Antibody variants against a STAS/SEC14 domain-containing protein

The surface our antibody covers is made mostly of loops rich in aspartate and glutamate, next to a few strand residues that are largely hydrophobic. It belongs to a STAS/SEC14 domain-containing protein from Pseudomonadota, and the binder is an Fv, the paired variable domains of a heavy and a light chain.

Here is the target: MTIELKPVKIDTGSPDEEGRLAFAGDRLVAVLVLLSDEHAEAGKWFLEAGFGKLNVRPEPVFRDLAEASRWIEAQLKRALF

And here is the starting design: VH: QVQLVQSGAEVKKPGASVKVSCKGSGYNFAKAIMHWVRQAPGQRLEWIGEITPGRGFTKYNQKFKGRVTLTVDISASTAYMELSSLRSEDTAVYYCARLVYDWDTKNSYLIWGQGTLVTVSS VL: DVVMTQSPLSLPVTPGEPASISCRSSQSLVSSKGKTYLNWYLQKPGQSPQLLIYGVSNRFSGVPDRFSGSGSGTDFTLKISRVEAEDVGVYYCMQHRQAPTTFGQGTKVEIK

Predicted complex (target, then binder):
């Protein structure tokens, strides 16, 4: 299953506003946010929300969107199909 | 008014741990990054790490690897810094400092708590 | 780590005269979005650091206009046009462009 990322602005109440909606087919499975320059982890992507099986703690931080997409795909495969 | 109020001075023996608290008021605690910084007597300021309260993730100065833990209690608007395996060279004033983002200038800065003296001596 | 170097480390001044403090970073403090992550703090005797200047040149609310900041890239300057007795203390430049956040050695300003 290929993950499709749709650009969006997210009102987080902070400078972390650039985001991606992650879709598996027609289902929204995650929301990713780009960490602003205010963070030690600036330029990385944070799992702002994971739905269903992606609702994990602690929420991961990804170096880039490719890593995020691979992680999402791996999590969905663990869900027995 | 925005305030950061830290816990009181501590005297510890080598090998012990200390947990300093920092209560923030007058702002949205969950949204603001909290920094921890220390200053040993006569020394420059030294960054310990940061925590993002609403998201719970942390970044530590590698100098303190394995000895420092940053946590928060969002319902109490309180951040905590715990330093373990204390040594005499850990004697310092420990500060919390919250990051403020100014939307007009798109720049940020730190607003500091009053400091907590931690003395490590035998 | 980004090394922050201040000059001078000690600055005795006569009241009413100007003062200038230099801060140099070992790496550029400019982000890909063009923001420069350099702030100046004053630590008065027995107090915690207080903000003077942020983002190179923005004066914090309540900071007198005798304080000004300038610079770019790796070279920064804090100026006090007319030093007053209340300006004594240790001045620090700080970078927060990348972790670990680092500070200069401090410049002790005192009345001679």
């Amino acid at each position: 299953m290929t993950i499709e990322l749709k650009p969006v602005k997210i009102d987080t109440g902070s400078p972390d506003e650039e985001g991606r909606l992650a879709f598996a087919g027609d289902r929204l499975v995650a929301v990713l946010v780009l960490l602003s320059d205010e963070h030690a982890e600036a330029g990385k992507w944070f799992l702002e929300a994971g739905f269903g099986k992606l609702n994990v703690r602690p929420e991961p931080v990804f170096r880039d969107l490719a890593e995020a997409s691979r992680w999402i795909e791996a999590q969905l495969k663990r869900a027995l199909f | 008014q925005v305030q950061l109020v830290q816990s009181g001075a501590e005297v510890k023996k080598p090998g012990a741990s200390v947990k300093v608290s920092c209560k923030g008021s007058g702002y949205n605690f969950a949204k603001a990054i909290m920094h921890w910084v220390r200053q040993a007597p006569g020394q420059r300021l030294e960054w310990i790490g940061e925590i993002t309260p609403g998201r719970g993730f942390t970044k530590y100065n590698q100098k303190f690897k394995g000895r420092v833990t940053l946590t928060v209690d969002i319902s109490a608007s309180t951040a905590y810094m715990e330093l373990s395996s204390l040594r005499s060279e850990d004697t310092a004033v420990y500060y919390c400092a919250r990051l403020v983002y100014d939307w007009d200038t798109k720049n940020s800065y730190l607003i500091w708590g009053q400091g907590t003296l931690v003395t490590v001596s035998s | 780590d980004v090394v922050m170097t201040q000059s001078p480390l000690s600055l005795p001044v006569t009241p009413g005269e100007p003062a200038s403090i230099s801060c140099r970073s070992s790496q550029s403090l400019v982000s890909s979005k063009g923001k420069t992550y350099l702030n100046w703090y004053l630590q008065k005797p027995g107090q915690s650091p207080q903000l003077l200047i942020y983002g190179v040149s923005n004066r914090f609310s309540g900071v007198p206009d005798r304080f000004s900041g300038s610079g770019s890239g790796t070279d920064f300057t804090l100026k006090i046009s007319r030093v007053e007795a209340e300006d004594v203390g240790v001045y620090y430049c700080m970078q927060h462009r990348q972790a670990p956040t680092t500070f200069g050695q401090g410049t002790k300003v005192e009345i001679k």

All the structures and binding effects here come from computation, with no measurement behind them. Residues are numbered sequentially along each chain, not by an antibody numbering scheme. On the target, keep an eye on the loop from T12 to E17, the loop from D37 to E41, and a hydrophobic patch of L35, F46 and V61. Each variant is made from the running best and compared with it. At first that is the starting design, which has no reliable modelled position on the target.

We begin with heavy W103L, which trades a large aromatic side chain in CDR-H3 for a smaller aliphatic one. With no dependable starting structure, we cannot say what the tryptophan touches. Predicted affinity is lower, so W103 stays. The variant has no settled position either, and there are no contacts to explain the loss.

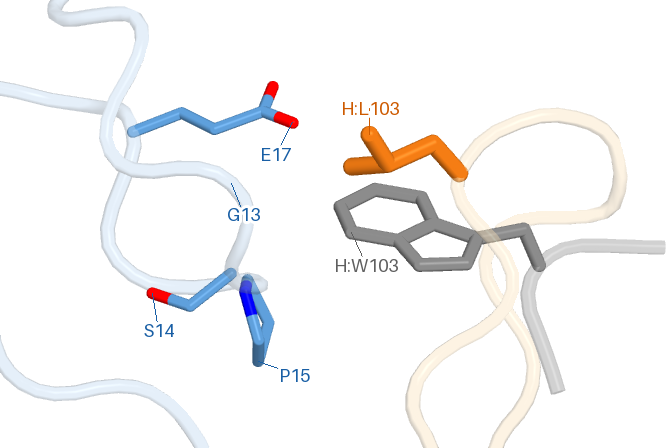
Heavy W103L is shown with target G13, S14, P15 and E17, with the old side chain in gray, the new one in orange and target residues in blue. The close-ups each come from a single predicted structure, whose polar contacts are dashed; the text counts only contacts that most of the models share.

Next, heavy I33T puts a hydroxyl-bearing side chain into CDR-H1, in place of an isoleucine whose partners are also unknown at this point. The substitution is predicted to be harmful, and we keep the starting design. Threonine offers less hydrophobic surface, but that is only a guess at the cause, since the complex remains uncertain.

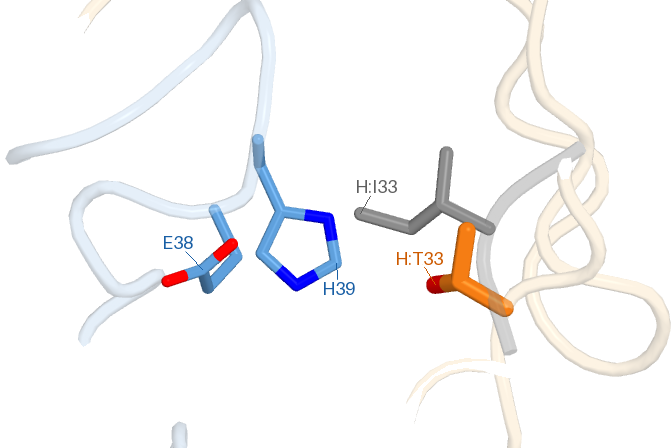
Heavy I33T is shown beside target E38 and H39.

Heavy K59Y, in CDR-H2, exchanges a flexible, positively charged lysine, again with no assignable contacts, for an aromatic ring. This is predicted to stabilize the complex greatly, and the variant becomes the running best. The antibody now takes a well-defined position, with Y59 lying against target A40 and E41. You might expect lysine to suit an acidic target, but this spot seems to prefer a broad, firm surface for the loop to rest on.

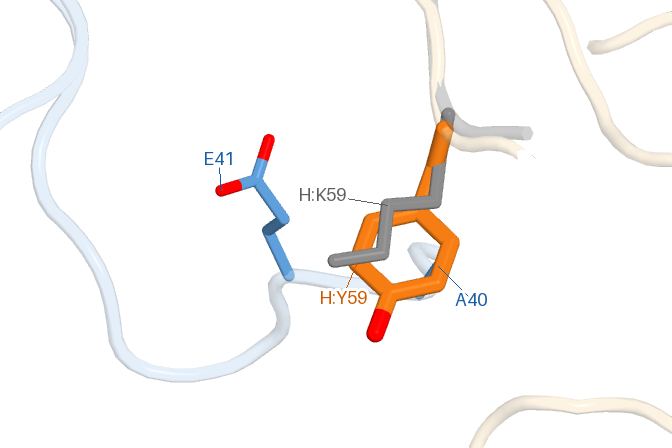
Heavy K59Y is shown with target A40 and E41.

Now take heavy I33V + light S31L. In the running best, heavy I33 rests against target E38 and H39, while light S31, in CDR-L1, makes a hydrogen bond to target D37. Predicted affinity falls sharply, and neither substitution is kept. The antibody can no longer be placed with confidence. Valine is a carbon shorter than isoleucine, and the leucine side chain cannot make serine's hydrogen bond, so either change, or both, could be responsible.

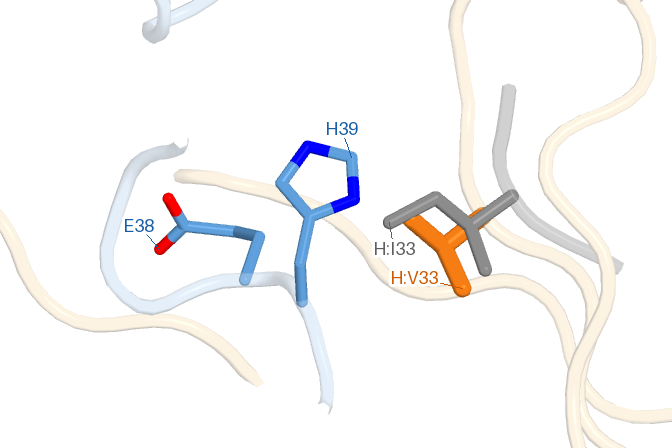
Heavy I33V, one substitution of the pair, is shown near target E38 and H39.

Back in CDR-H2, heavy F57I replaces a phenylalanine that touches target L35, H39 and F46. Predicted affinity is higher, so I57 joins Y59 in the running best. The isoleucine still meets target L35 and F46, gives up H39 and picks up V61. Its partners are now all hydrophobic, and a compact, branched side chain probably fits this patch better than a flat ring.

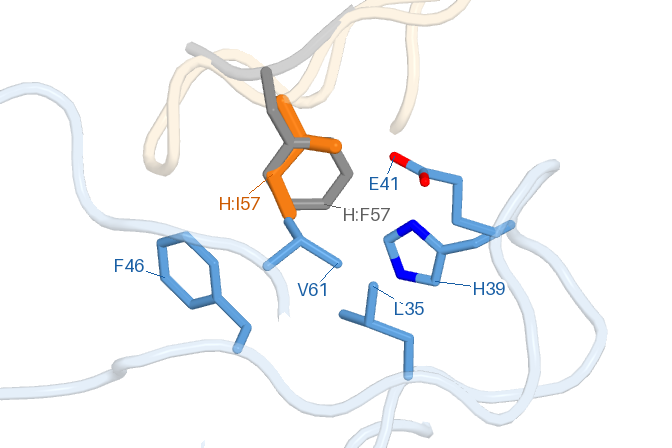
Heavy F57I is shown among target L35, H39, E41, F46 and V61.

The next variant is heavy K31L+Y59L. Heavy K31, in CDR-H1, donates a hydrogen bond to the backbone of target T12, and heavy Y59 lies on target A40 and E41. Together the substitutions are predicted to destabilize the complex severely, and the running best is unchanged. Heavy L31 touches target G13 but lacks the hydrogen bond, while heavy L59 reaches only A40. Given what tyrosine brings at 59, losing its ring is a plausible cause, though this variant cannot separate the two effects.

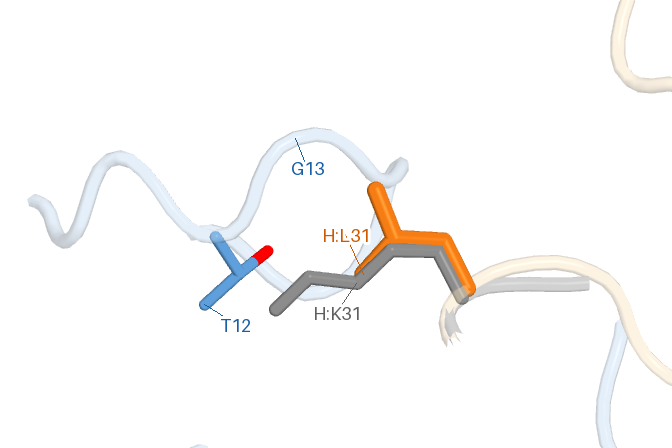
Heavy K31L, one substitution of the pair, is shown with target T12 and G13.

Heavy I57G removes the side chain that sits against target L35, F46 and V61. The predicted affinity is far lower, so isoleucine stays. Glycine makes no lasting contact with the target. It presumably leaves the hydrophobic patch uncovered, and its backbone freedom may loosen CDR-H2 as well.

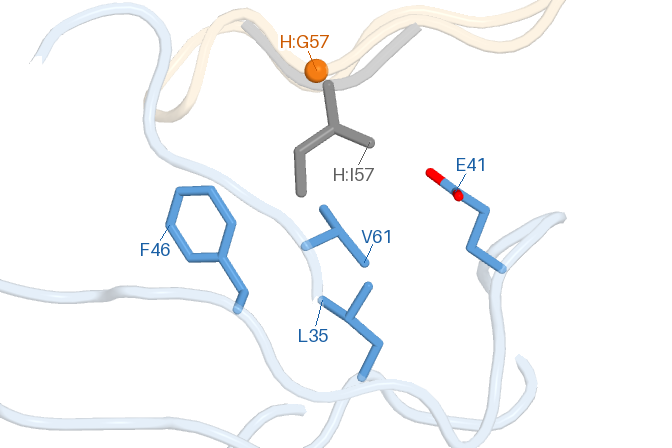
Heavy I57G is shown with target L35, E41, F46 and V61.

Consider heavy R55G+L99F. Heavy R55, in CDR-H2, forms salt bridges with target D16 and E48 and leans on D16 and F46. Heavy L99, in CDR-H3, touches target E38. The pair is predicted to be very harmful and is set aside. No trustworthy arrangement of the complex remains. Taking away a positive charge that links two carboxylates could account for that, but a bulkier ring at 99 might also crowd target E38.

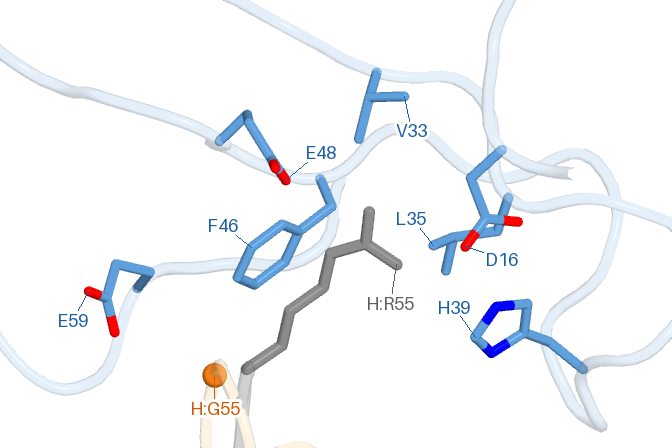
Heavy R55G, with the variant laid onto the earlier design's pose, is shown with target residues including D16, F46 and E48.

Heavy S108Y puts a large aromatic residue in CDR-H3, where serine only grazes target E38. It is predicted to destabilize the complex, and we keep the serine. Yet the tyrosine makes a hydrogen bond to the backbone of target D37 and presses against D37 and E38. These contacts do not explain the result, which is a useful reminder that touching more of the target need not raise predicted affinity.

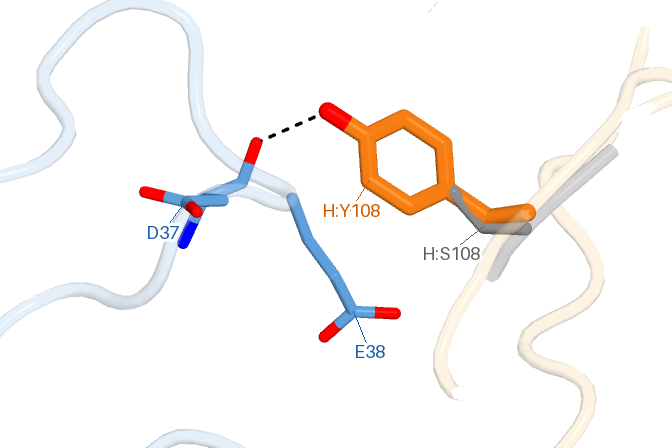
Heavy S108Y is shown beside target D37 and E38.

With heavy I57T, the isoleucine on target L35, F46 and V61 gives way to a smaller, more polar residue that branches at the same carbon. The substitution is predicted to be harmless, though no help, so I57 remains. Threonine touches only target F46, and heavy T52 loses its contact with target H39. Set beside glycine and phenylalanine, this suggests that a modest side chain at 57 matters more than full coverage of the patch.

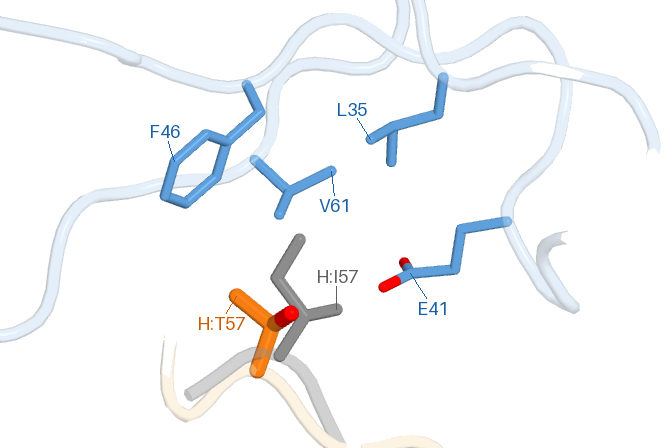
Heavy I57T is shown with target L35, E41, F46 and V61.

Now we have heavy K31I + light Y37K. Heavy K31 has its hydrogen bond to the backbone of target T12, and light Y37, in CDR-L1, both touches target D37 and hydrogen-bonds to it. The combination is predicted to be helpful, and both substitutions enter the running best. Heavy I31 lies along target G13 and S14. Light K37 stays against target D37 and forms a salt bridge with E38. Two hydrogen bonds absent from the previous running best also appear, from heavy S108 to target E38 and from light S31 to target D37. A positive charge plausibly suits this acidic loop, and isoleucine may fit the other loop well, but we cannot credit either alone.

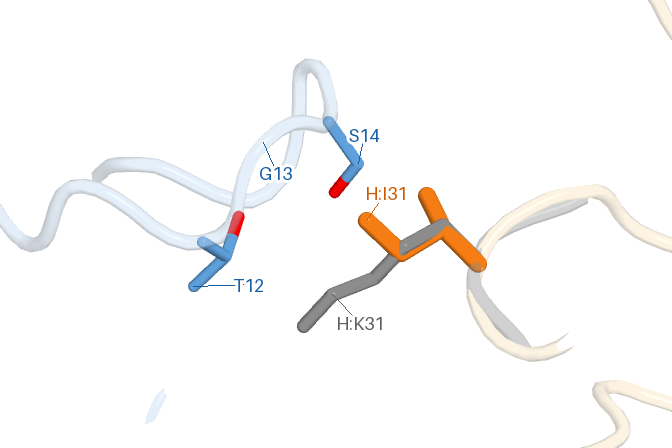
Heavy K31I, one substitution of the pair, is shown with target T12, G13 and S14.

Heavy R55T+W103Y changes the arginine that pairs with target D16 and E48 and touches F46, along with the tryptophan that now lies across target S14, P15 and E17. Predicted affinity drops steeply, and the running best stands. The antibody again has no definite placement. Threonine cannot make salt bridges and tyrosine has a smaller ring system, but this variant alone does not tell us which matters.

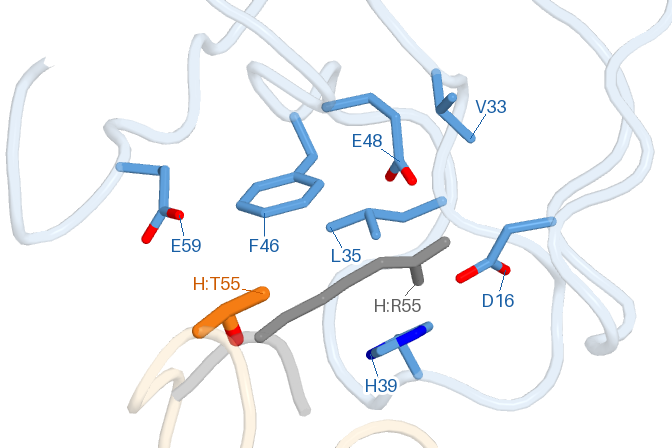
Heavy R55T, one substitution of the pair, is shown with target residues including D16, F46 and E48.

Then comes heavy W103Y by itself, replacing that same tryptophan on target S14, P15 and E17. Predicted affinity is essentially unchanged, and W103 is retained. The tyrosine makes a hydrogen bond to the backbone of target S14, which may offset the lost packing. Since leucine is predicted to be harmful here in the starting design, the position may prefer an aromatic ring. We can also infer that R55T is the likely source of the previous variant's loss.

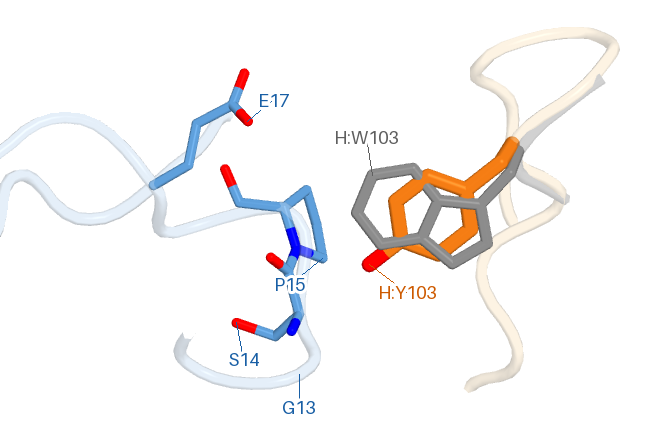
Heavy W103Y is shown with target G13, S14, P15 and E17.

Over in CDR-L1, light K33H replaces a lysine that just brushes target D37. The predicted effect is neutral, so the lysine stays. Histidine makes a hydrogen bond to target D37, and light K37 gains a salt bridge to the same residue. Perhaps these added polar contacts only repay the cost of displacing water from the aspartate.

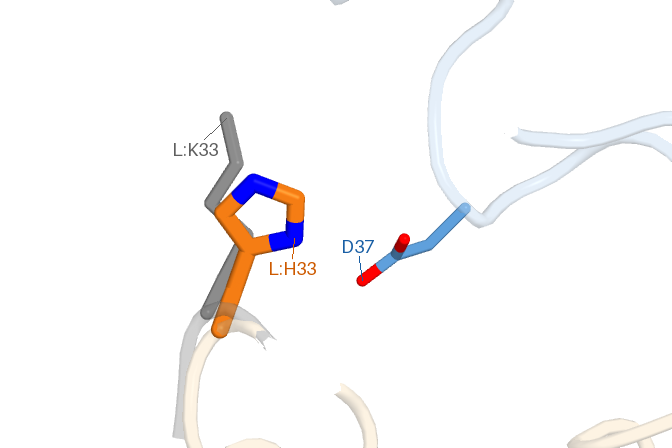
Light K33H is shown next to target D37.

Light H96N, in CDR-L3, swaps a histidine in marginal contact with target D37 for a smaller amide. It is predicted neither to stabilize nor to destabilize the complex, and it is not carried forward. Asparagine only skims target D37 and E38, so the position probably contributes little with either residue.

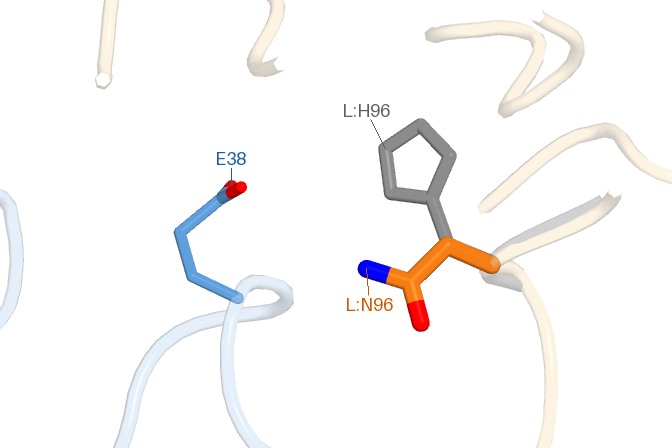
Light H96N is shown near target E38.

Heavy T52Y+I57L alters two CDR-H2 residues, the threonine that touches target H39 and the isoleucine on target L35, F46 and V61. Predicted affinity stays about level, and the running best holds. Heavy Y52 still meets target H39, heavy L57 touches only L35, and heavy I31 loses its contact with target S14. Both substitutions may be tolerated, or a gain from one may hide a loss from the other.

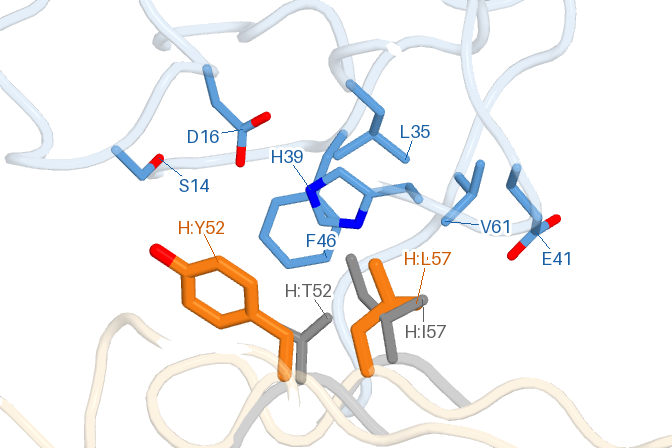
Heavy T52Y+I57L is shown with target residues including L35, H39, F46 and V61.

The best design overall therefore carries heavy K31I+F57I+K59Y and light Y37K. Its predicted affinity is far higher than that of the start, and its interface is modelled with confidence.

Here is its sequence: VH: QVQLVQSGAEVKKPGASVKVSCKGSGYNFAIAIMHWVRQAPGQRLEWIGEITPGRGITYYNQKFKGRVTLTVDISASTAYMELSSLRSEDTAVYYCARLVYDWDTKNSYLIWGQGTLVTVSS VL: DVVMTQSPLSLPVTPGEPASISCRSSQSLVSSKGKTKLNWYLQKPGQSPQLLIYGVSNRFSGVPDRFSGSGSGTDFTLKISRVEAEDVGVYYCMQHRQAPTTFGQGTKVEIK

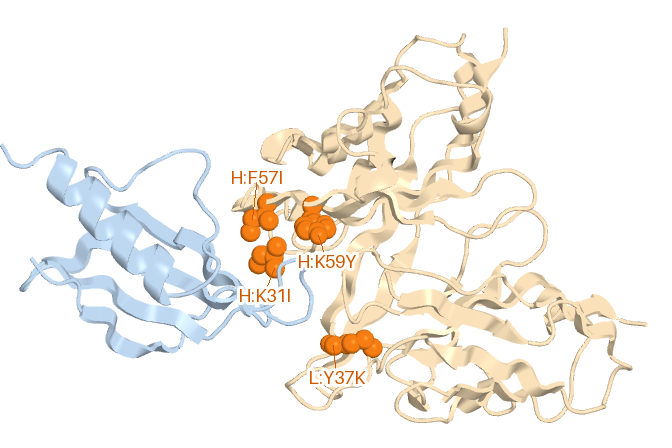
The whole final complex is shown with the target in pale blue, the binder in pale orange and the side chains that differ from the start as orange spheres.

So what does this target want from a binder? The predictions point most clearly to CDR-H2. They favor tyrosine at heavy 59 against target A40 and E41, and a medium-sized side chain at heavy 57 on the hydrophobic patch, where isoleucine and threonine do about equally well. They also favor keeping arginine at heavy 55 between target D16 and E48, although that rests on paired substitutions.

Around this core, they favor an aromatic residue at heavy 103 by target S14, isoleucine at heavy 33 against target E38 and H39, and a small polar serine at heavy 108. Isoleucine at heavy 31 and lysine at light 37 are favored as a pair, with light S31 supplying a hydrogen bond to target D37. Light 33 and light 96 accept the polar alternatives tried.

The things to avoid, by these predictions, are glycine or phenylalanine at heavy 57, lysine at heavy 59, small uncharged residues at heavy 55, threonine at heavy 33, leucine at heavy 103 and a bulky ring at heavy 108. Acidic as this surface is, the favored design puts positive charge where it meets particular carboxylates and covers much of the rest with side chains of fitting shape.